Designing a minibinder against a PurM-like protein

A tyrosine on a helix is the landmark of this site, which also takes in a short strand and a proline-rich loop ending in a phenylalanine. The target is a PurM-like N-terminal domain-containing protein from Bacillaceae. Every structure and effect on binding described here comes from computation, with no experiment behind it.

Target sequence: MRDVLFLPFADGMELAVAADGSAAVGDKPGDVVSAPADVVAYFAARVALMELVSVGAEAKAVVLQNFIADDRWEALCRGVRRTCRELGIDLPITGSTESNFPTVQSALGVTAIGTVANERKRIGITPEEAKFAVIGRPLVGSAVLSHPEWVAPLPLFAALLRTPYIYELIPIGSKGIYYEWTQLLAANGRQGRACACPLPLFSSGGPATSVLVSYDPDGEREIKKQAGSLFFPLHVEW

Starting binder: MSKIERFNETVRKRAKELGLSDEEAEQIIENLGISDWNDEDLKEVDKMNAAVFVKLGDRAYLVGIKFKDGEVKLLGLEEV

A model of the two together, with the target as the first chain:
């Protein structure tokens, strides 16, 4: 099941809603992972926007819920705008700050809202002859900041969205590559038997540092050229 | 004892910890399909992580395997 909510909107079109939250990551004394507020918002927006646009939606707005502090709003917006810029989009940001009581851990929410035409949905459109790959490596915690060269760049992800050989894209979340692959297959009316990859299949993908793609084998050379050393084939068996 | 035989013993040990019978453990090993592999087979899949879904009656199991440096290691065997 994809992490996107679809709502009736107009004839042949739906609203699409994706969200991500962050807790205990930031610059407060009780945070488990240390990071500047703009970096925290960058990655939360990365997850929400990647989920949203991966289903074929056009992003329209970001809602930012700030539970950190009033003086962090501008930094959080800088983070969201950086994500948008790297995706090649420009979105309005709205939201609120709730800070009636001081806190010792950071928390924030990011909601991405868009529209999707029914014919542009990228769910359940992978043909039987497709190949699979993971672009980027699954990373969590401080590794995300210390190994940016292993994170799938958002400009690369945006280029893959435009590549005609790509059928579906699924950001790798907390349940890992194998889980996302089984979900992709289920959306296509299939059940997987086995898969193999140089990457760890069960490790958390953190803030979607990698993405699973299904693609037309005819495009493999072009996809490999775009992804370079971040291309990891997923060998599958039904 | 061969590399594959040692691996199969780790599968049997984990299956016992899960309460599986000896026959159920052998069915899992059979479904993995590597019991007759040699060193060339292991070389061909070197550096790969694999996941195998195994259904035994109404129960299902997920087996994680790592191939590295000519060795084979059980990453996990869990009911799903």
């Amino acid at each position: 099941m994809r992490d996107v909510l679809f709502l009736p909107f107009a004839d042949g079109m739906e609203l699409a809603v994706a969200a991500d939250g962050s807790a205990a990551v930031g610059d407060k004394p009780g945070d488990v992972v240390s990071a500047p507020a703009d970096v925290v918002a960058y990655f939360a927006a990365r997850v929400a926007l990647m989920e949203l646009v991966s289903v074929g939606a056009e992003a329209k707005a970001v809602v930012l819920q700030n539970f950190i502090a009033d003086d962090r709003w501008e930094a959080l917006c800088r983070g969201v705008r950086r994500t948008c810029r790297e995706l090649g989009i420009d979105l309005p940001i709205t939201g609120s700050t709730e800070s009636n009581f001081p806190t010792v851990q950071s928390a924030l929410g990011v909601t991405a809202i868009g529209t999707v035409a029914n014919e542009r949905k990228r769910i359940g459109i992978t043909p039987e002859e497709a190949k699979f790959a993971v672009i980027g490596r699954p990373l969590v915690g401080s590794a995300v900041l210390s190994h940016p060269e292993w994170v799938a760049p958002l400009p690369l992800f945006a280029a893959l969205l435009r590549t005609p050989y790509i059928y579906e894209l699924i950001p790798i979340g907390s349940k890992g590559i194998y889980y996302e692959w089984t979900q992709l297959l289920a959306a296509n009316g299939r059940q997987g038997r086995a898969c193999a990859c140089p990457l760890p299949l069960f490790s958390s993908g953190g803030p979607a540092t990698s993405v699973l793609v299904s693609y037309d084998p005819d495009g493999e050379r072009e996809i490999k050229k775009q992804a370079g050393s971040l291309f990891f084939p997923l060998h599958v068996e039904w | 004892m061969s590399k594959i035989e040692r691996f199969n013993e780790t599968v049997r040990k984990r299956a016992k910890e899960l309460g599986l019978s000896d026959e159920e453990a052998e069915q899992i090993i059979e479904n993995l399909g590597i019991s007759d592999w040699n060193d060339e087979d292991l070389k061909e899949v070197d550096k790969m992580n694999a996941a195998v879904f195994v259904k035994l009656g109404d129960r299902a199991y997920l087996v994680g395997i790592k191939f590295k440096d000519g060795e084979v290691k059980l990453l996990g065997l869990e009911e799903v």

The binder has 80 residues, so any higher residue number belongs to the target. Its first strand pairs with the target's strand through backbone hydrogen bonds from N49 to C197, A51 to C195 and F53 to R193. Binder A51 and L62 lie against target Y178 and F202. Each trial is compared with the best design so far, called the parent.

Trial 1 is L62V, on the binder's second strand, and it is predicted to weaken binding greatly. Leucine reaches Y178 and F202, while the valine variant has no reliably predicted position on the target. The shorter side chain probably falls short of those rings.

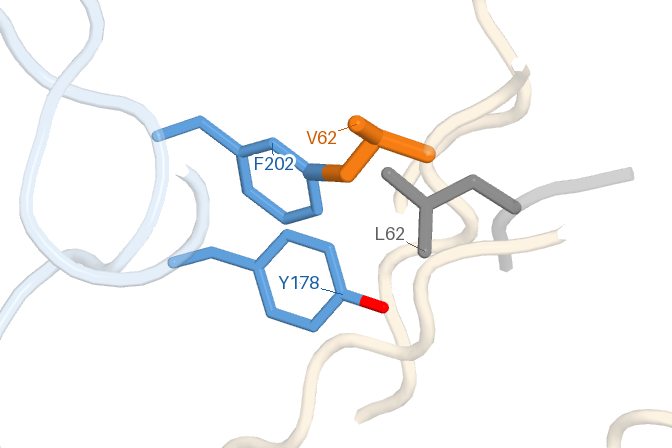
L62V beside target Y178 and F202, with the old side chain gray, the new one orange and the target residues blue. Throughout, dashed lines are the polar contacts of just the one model drawn; the text goes by what most predictions agree on, which may be fewer bonds.

Trial 2, A51R on the first strand, comes out behind in the prediction. The backbone bond to C195 survives, but the binder sits differently, and arginine lies against R193 and A194 instead of Y178 and F202. It is probably too large for alanine's place, and ending up near the positive charge of R193 may add a cost.

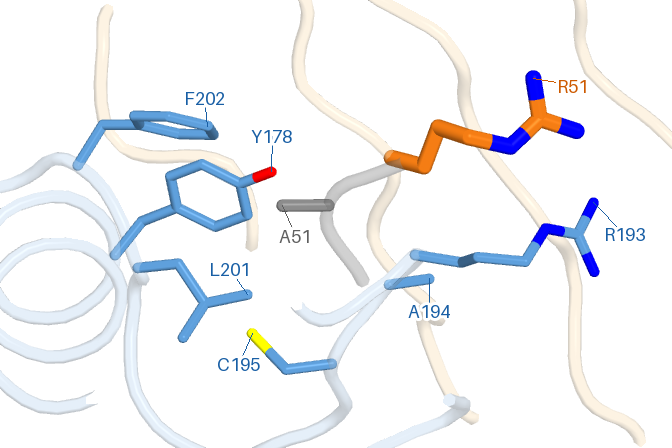
A51R with target Y178, R193, A194, C195 and F202.

Trial 3 combines N49E, A51L and L62I, and predicted binding is greatly reduced. The model cannot place this binder with confidence. Both residues touching Y178 and F202 change shape, and N49, which bonds to the target loop, is replaced too, so the blame cannot be divided.

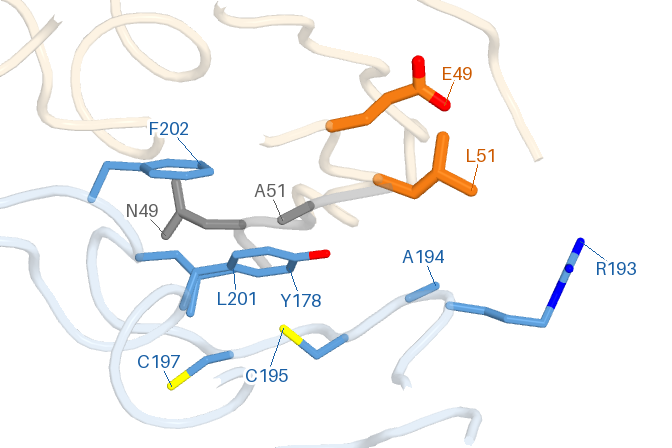
A51L and N49E near target Y178, C195, C197, L201 and F202.

Trial 4 makes N31I, A50R and A51K, giving a design far less likely to bind, by the model. No convincing complex emerges. In the parent, N31 on the second helix only grazes R193, and A50 only grazes C195, A196 and L201. A long, charged lysine facing the aromatic pair is a plausible culprit, though it is not tested alone.

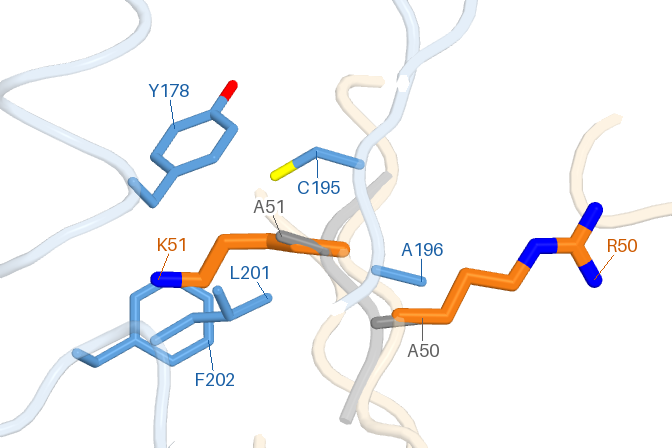
A51K and A50R laid onto the parent's pose, with target Y178, C195, A196, L201 and F202.

With A51Q in trial 5, predicted binding is reduced. The binder shifts, and glutamine touches A194, having lost both the aromatic contacts and the backbone bond to C195. Since glutamine is neutral, size looks like the problem it shares with arginine.

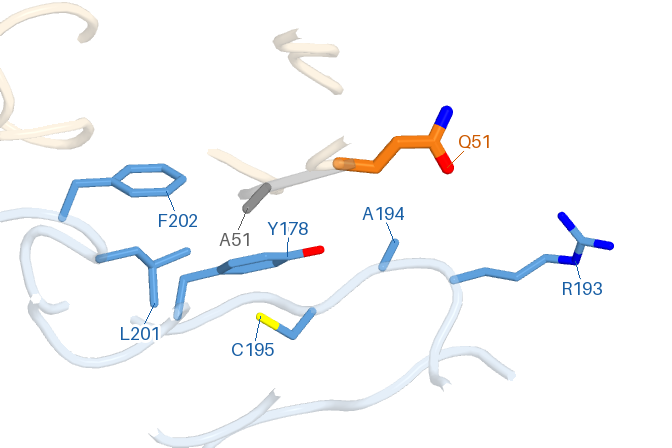
A51Q among target Y178, A194, C195 and F202.

Trial 6 brings together M48H, A51L and V52L, and comes out far behind in the prediction. In the parent, M48 rests on C197, P198 and H235, while V52 brushes R193 and A194. The variant finds no dependable binding mode. Position 51 is again enlarged, but the other changes may contribute.

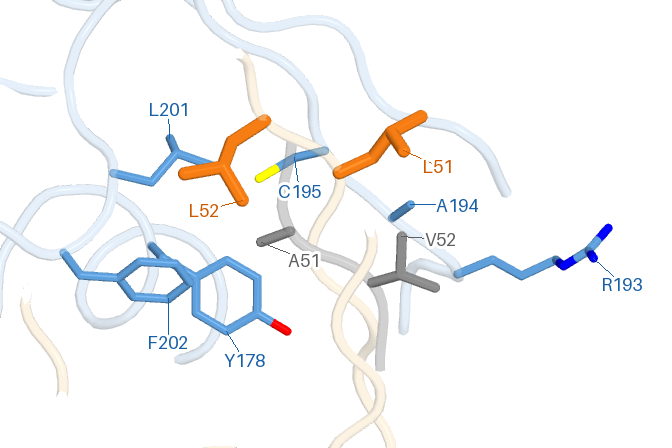
A51L and V52L with target Y178, R193, A194 and F202.

In trial 7, N49T is predicted to weaken binding. Besides pairing with C197, asparagine hydrogen bonds to the backbone of P198 and L199 and touches L201. With threonine, the binder's placement becomes uncertain. A short, branched side chain probably cannot reach the loop backbone in the same way.

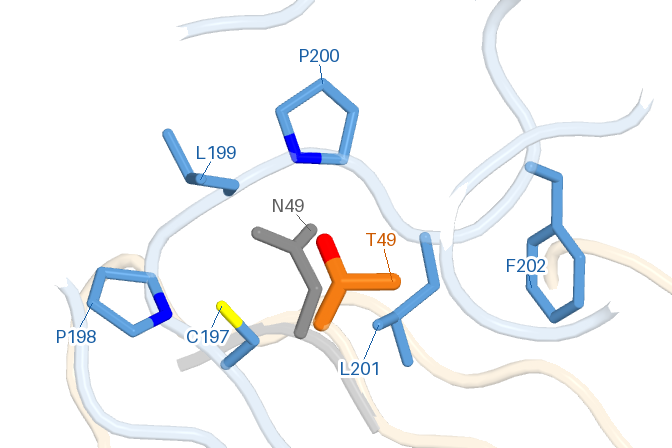
N49T beside target residues C197 through F202.

Trial 8 is V52W, which is predicted to strengthen binding greatly. Valine only skims R193 and A194, whereas tryptophan settles against A194, and binder N49 gains a contact with P200. The broad ring may help seat the paired strands, although these are modest additions for so large an effect. This design becomes the parent.

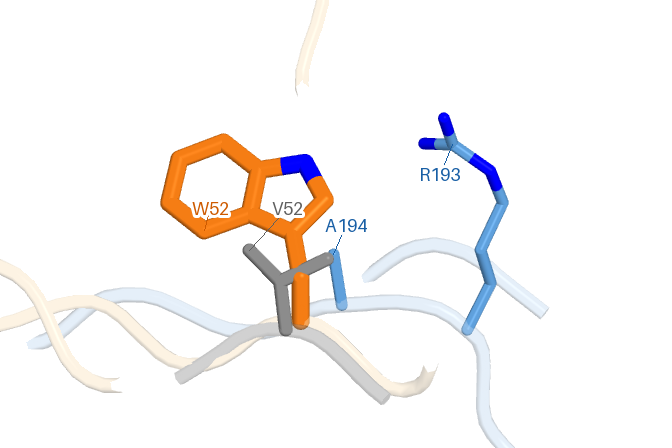
V52W next to target R193 and A194.

Trial 9, K47Y on the first strand, leaves predicted binding greatly reduced. Lysine has only glancing contact with C197 and P198, and tyrosine lies against P198. An aromatic ring on proline is usually favorable, so the contacts do not explain the loss.

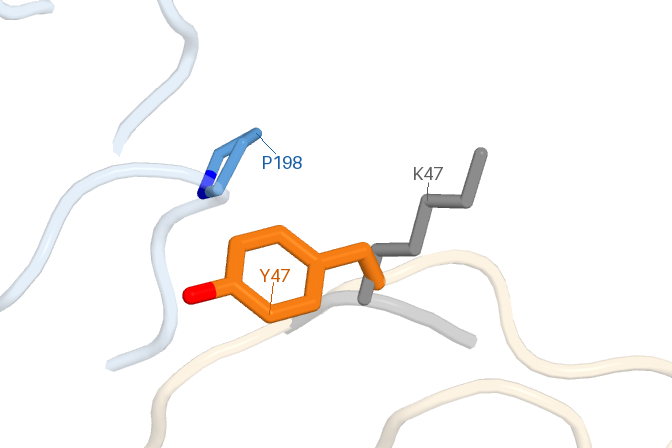
K47Y beside target P198.

Trial 10 tests A51L alone, and the result is far less likely to bind, by the model. Alanine touches Y178 and pairs with C195, while the leucine variant cannot be placed reliably. This change could therefore have been enough to sink trials 3 and 6. Even a hydrophobic replacement fails, suggesting that there is room for little more than a methyl group.

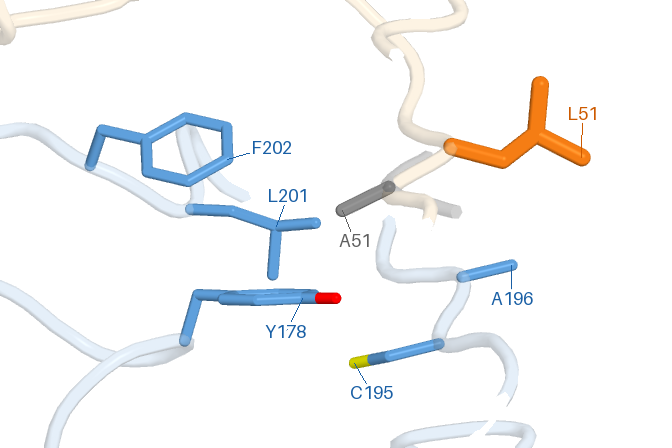
A51L with target Y178, C195, A196, L201 and F202.

Trial 11 joins M48L, N49D and G64L, and is predicted to weaken binding sharply. L48 keeps methionine's contacts and adds A196, and L64 on the second strand meets F202, which glycine hardly reaches. D49 still pairs with C197 and touches L201, but loses the bonds to P198 and L199 and the packing against L199 and P200. Aspartate lacks asparagine's side-chain hydrogen bond donor, which may matter, though no change is isolated here.

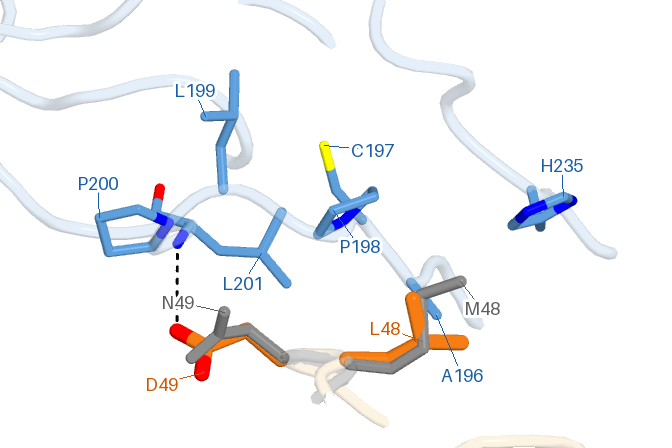
N49D and M48L near target A196 through L201 and H235.

In trial 12, F53R leaves predicted binding essentially unchanged. Phenylalanine lies against Q191 and R193. Arginine keeps the Q191 contact and the backbone bond to R193, and trades packing on R193 for a hydrogen bond to Q191, apparently an even exchange. The parent stays.

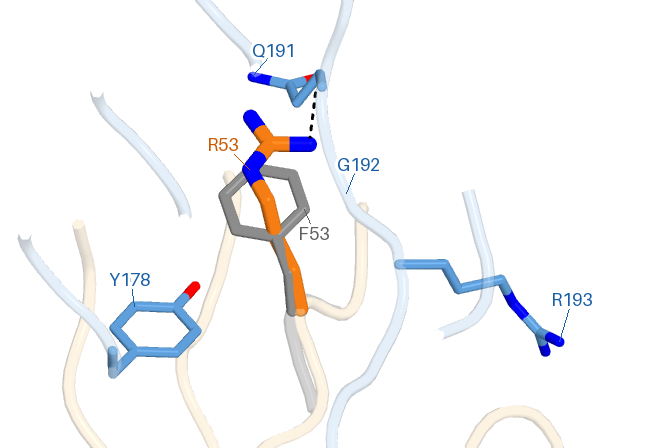
F53R with target Y178, Q191, G192 and R193.

Trial 13, F53W, comes out about level in the prediction and is not kept. Tryptophan makes the same contacts as phenylalanine, so this end of the strand seems to accept extra bulk without rewarding it.

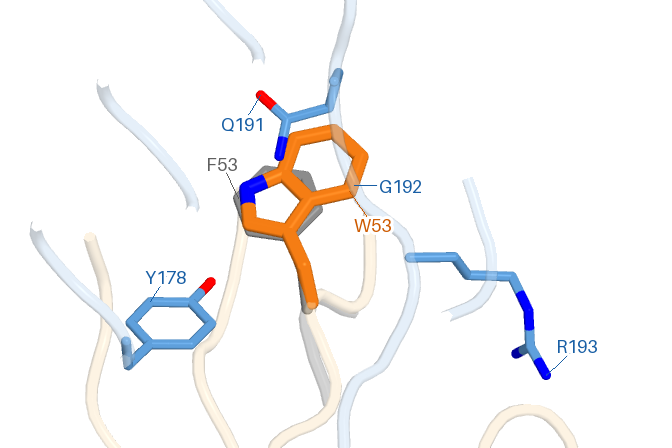
F53W with target Y178, Q191, G192 and R193.

Trial 14 combines T10I, N49E and F53R, and predicted binding is improved. E49 keeps the pairing with C197 and the contacts with P200 and L201, and bonds to the backbone of L201 instead of P198 and L199. A carboxylate is well suited to accepting a bond from a backbone NH. R53 again bonds to Q191, while position 10, on the first helix, has no consistent target contact before or after. Elsewhere, binder L75 takes over from L62 against F202, and N31 loses a backbone bond to R193. F53R was neutral alone, making N49E an attractive explanation, but an unproven one. All three changes enter the parent.

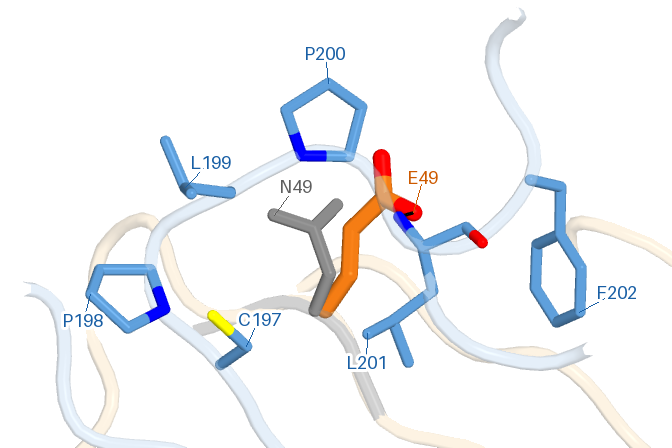
N49E beside target residues C197 through F202.

Trial 15 is E49S, and it comes out behind in the prediction. Serine retains the C197 pairing and touches L201, but loses the P200 contact and the bond to the L201 backbone. As with threonine, the side chain seems too short to engage the loop fully.

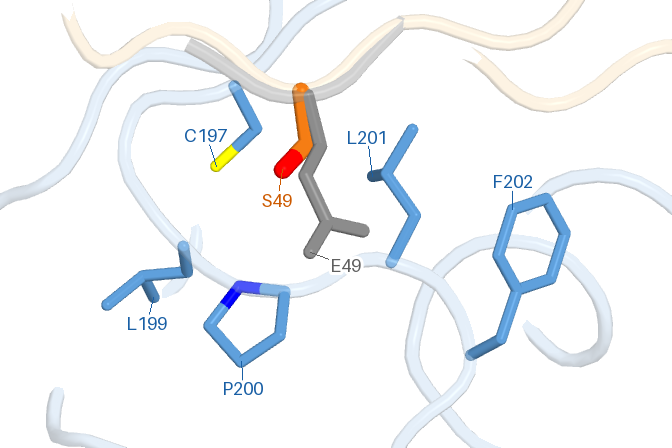
E49S with target C197, L199, P200, L201 and F202.

Trial 16, W52V, makes the design more likely to bind, by the model. The restored valine now rests on A194, as tryptophan did. Binder A51 gains contact with F202 and R53 with R193, while A50 loses A196. This reverses trial 8, perhaps because the intervening changes seat the strand differently and make the large ring unnecessary. Valine is carried forward.

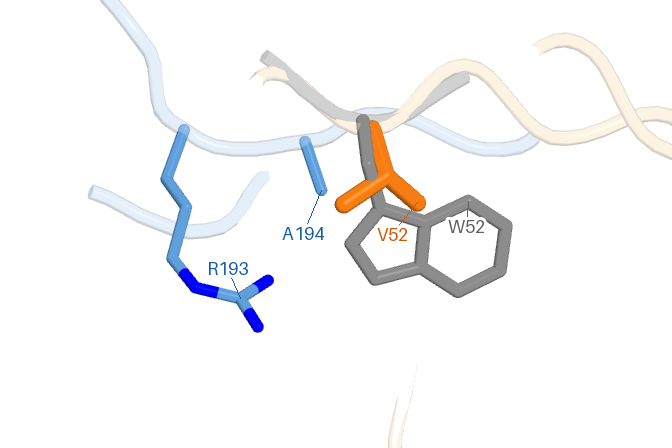
W52V next to target R193 and A194.

With R53K in trial 17, predicted binding is about the same. Lysine keeps the hydrogen bond to Q191 and the backbone bond to R193, but loses arginine's packing against both, which appears to matter little. The parent keeps arginine.

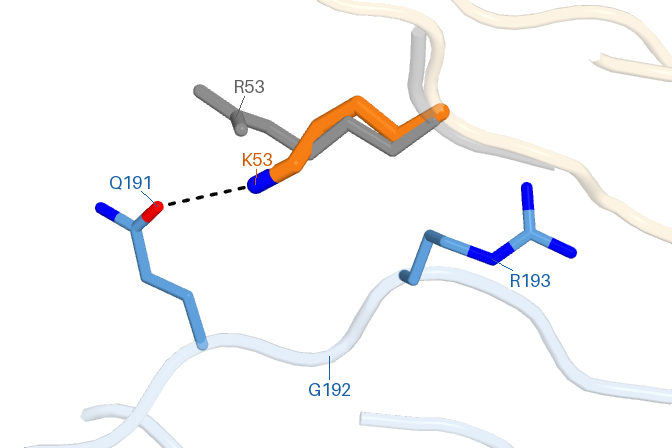
R53K with target Q191, G192 and R193.

The best design comes from trial 16. It differs from the start by T10I, N49E and F53R, comes out far ahead of it in the prediction, and has a confidently modelled interface.

Final binder: MSKIERFNEIVRKRAKELGLSDEEAEQIIENLGISDWNDEDLKEVDKMEAAVRVKLGDRAYLVGIKFKDGEVKLLGLEEV

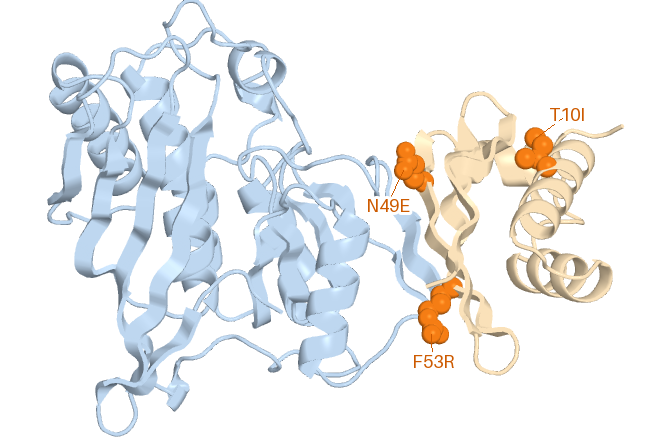
The final complex, with the target pale blue, the binder pale orange and the side chains changed by T10I, N49E and F53R as orange spheres.

The predictions favor a binder strand that pairs with target C197, C195 and R193 through positions 49, 51 and 53. Position 51 should stay alanine, facing Y178 and F202, since every larger residue tried there comes out behind. Position 49 does best with a polar side chain that bonds to the loop backbone, such as asparagine or, in the best design, glutamate. Position 53 is tolerant, accepting aromatic or long basic residues beside Q191. Position 52 favors hydrophobic contact with A194, with the better size depending on the rest of the design.

Around that core, the favored design keeps M48 against target A196, C197 and P198, L62 against Y178 and L75 against F202, along with a backbone bond between N31 and R193. The predictions argue against bulk at 51, serine or threonine at 49, valine at 62 and tyrosine at 47. They also favor retesting an earlier gain once its neighbors have changed.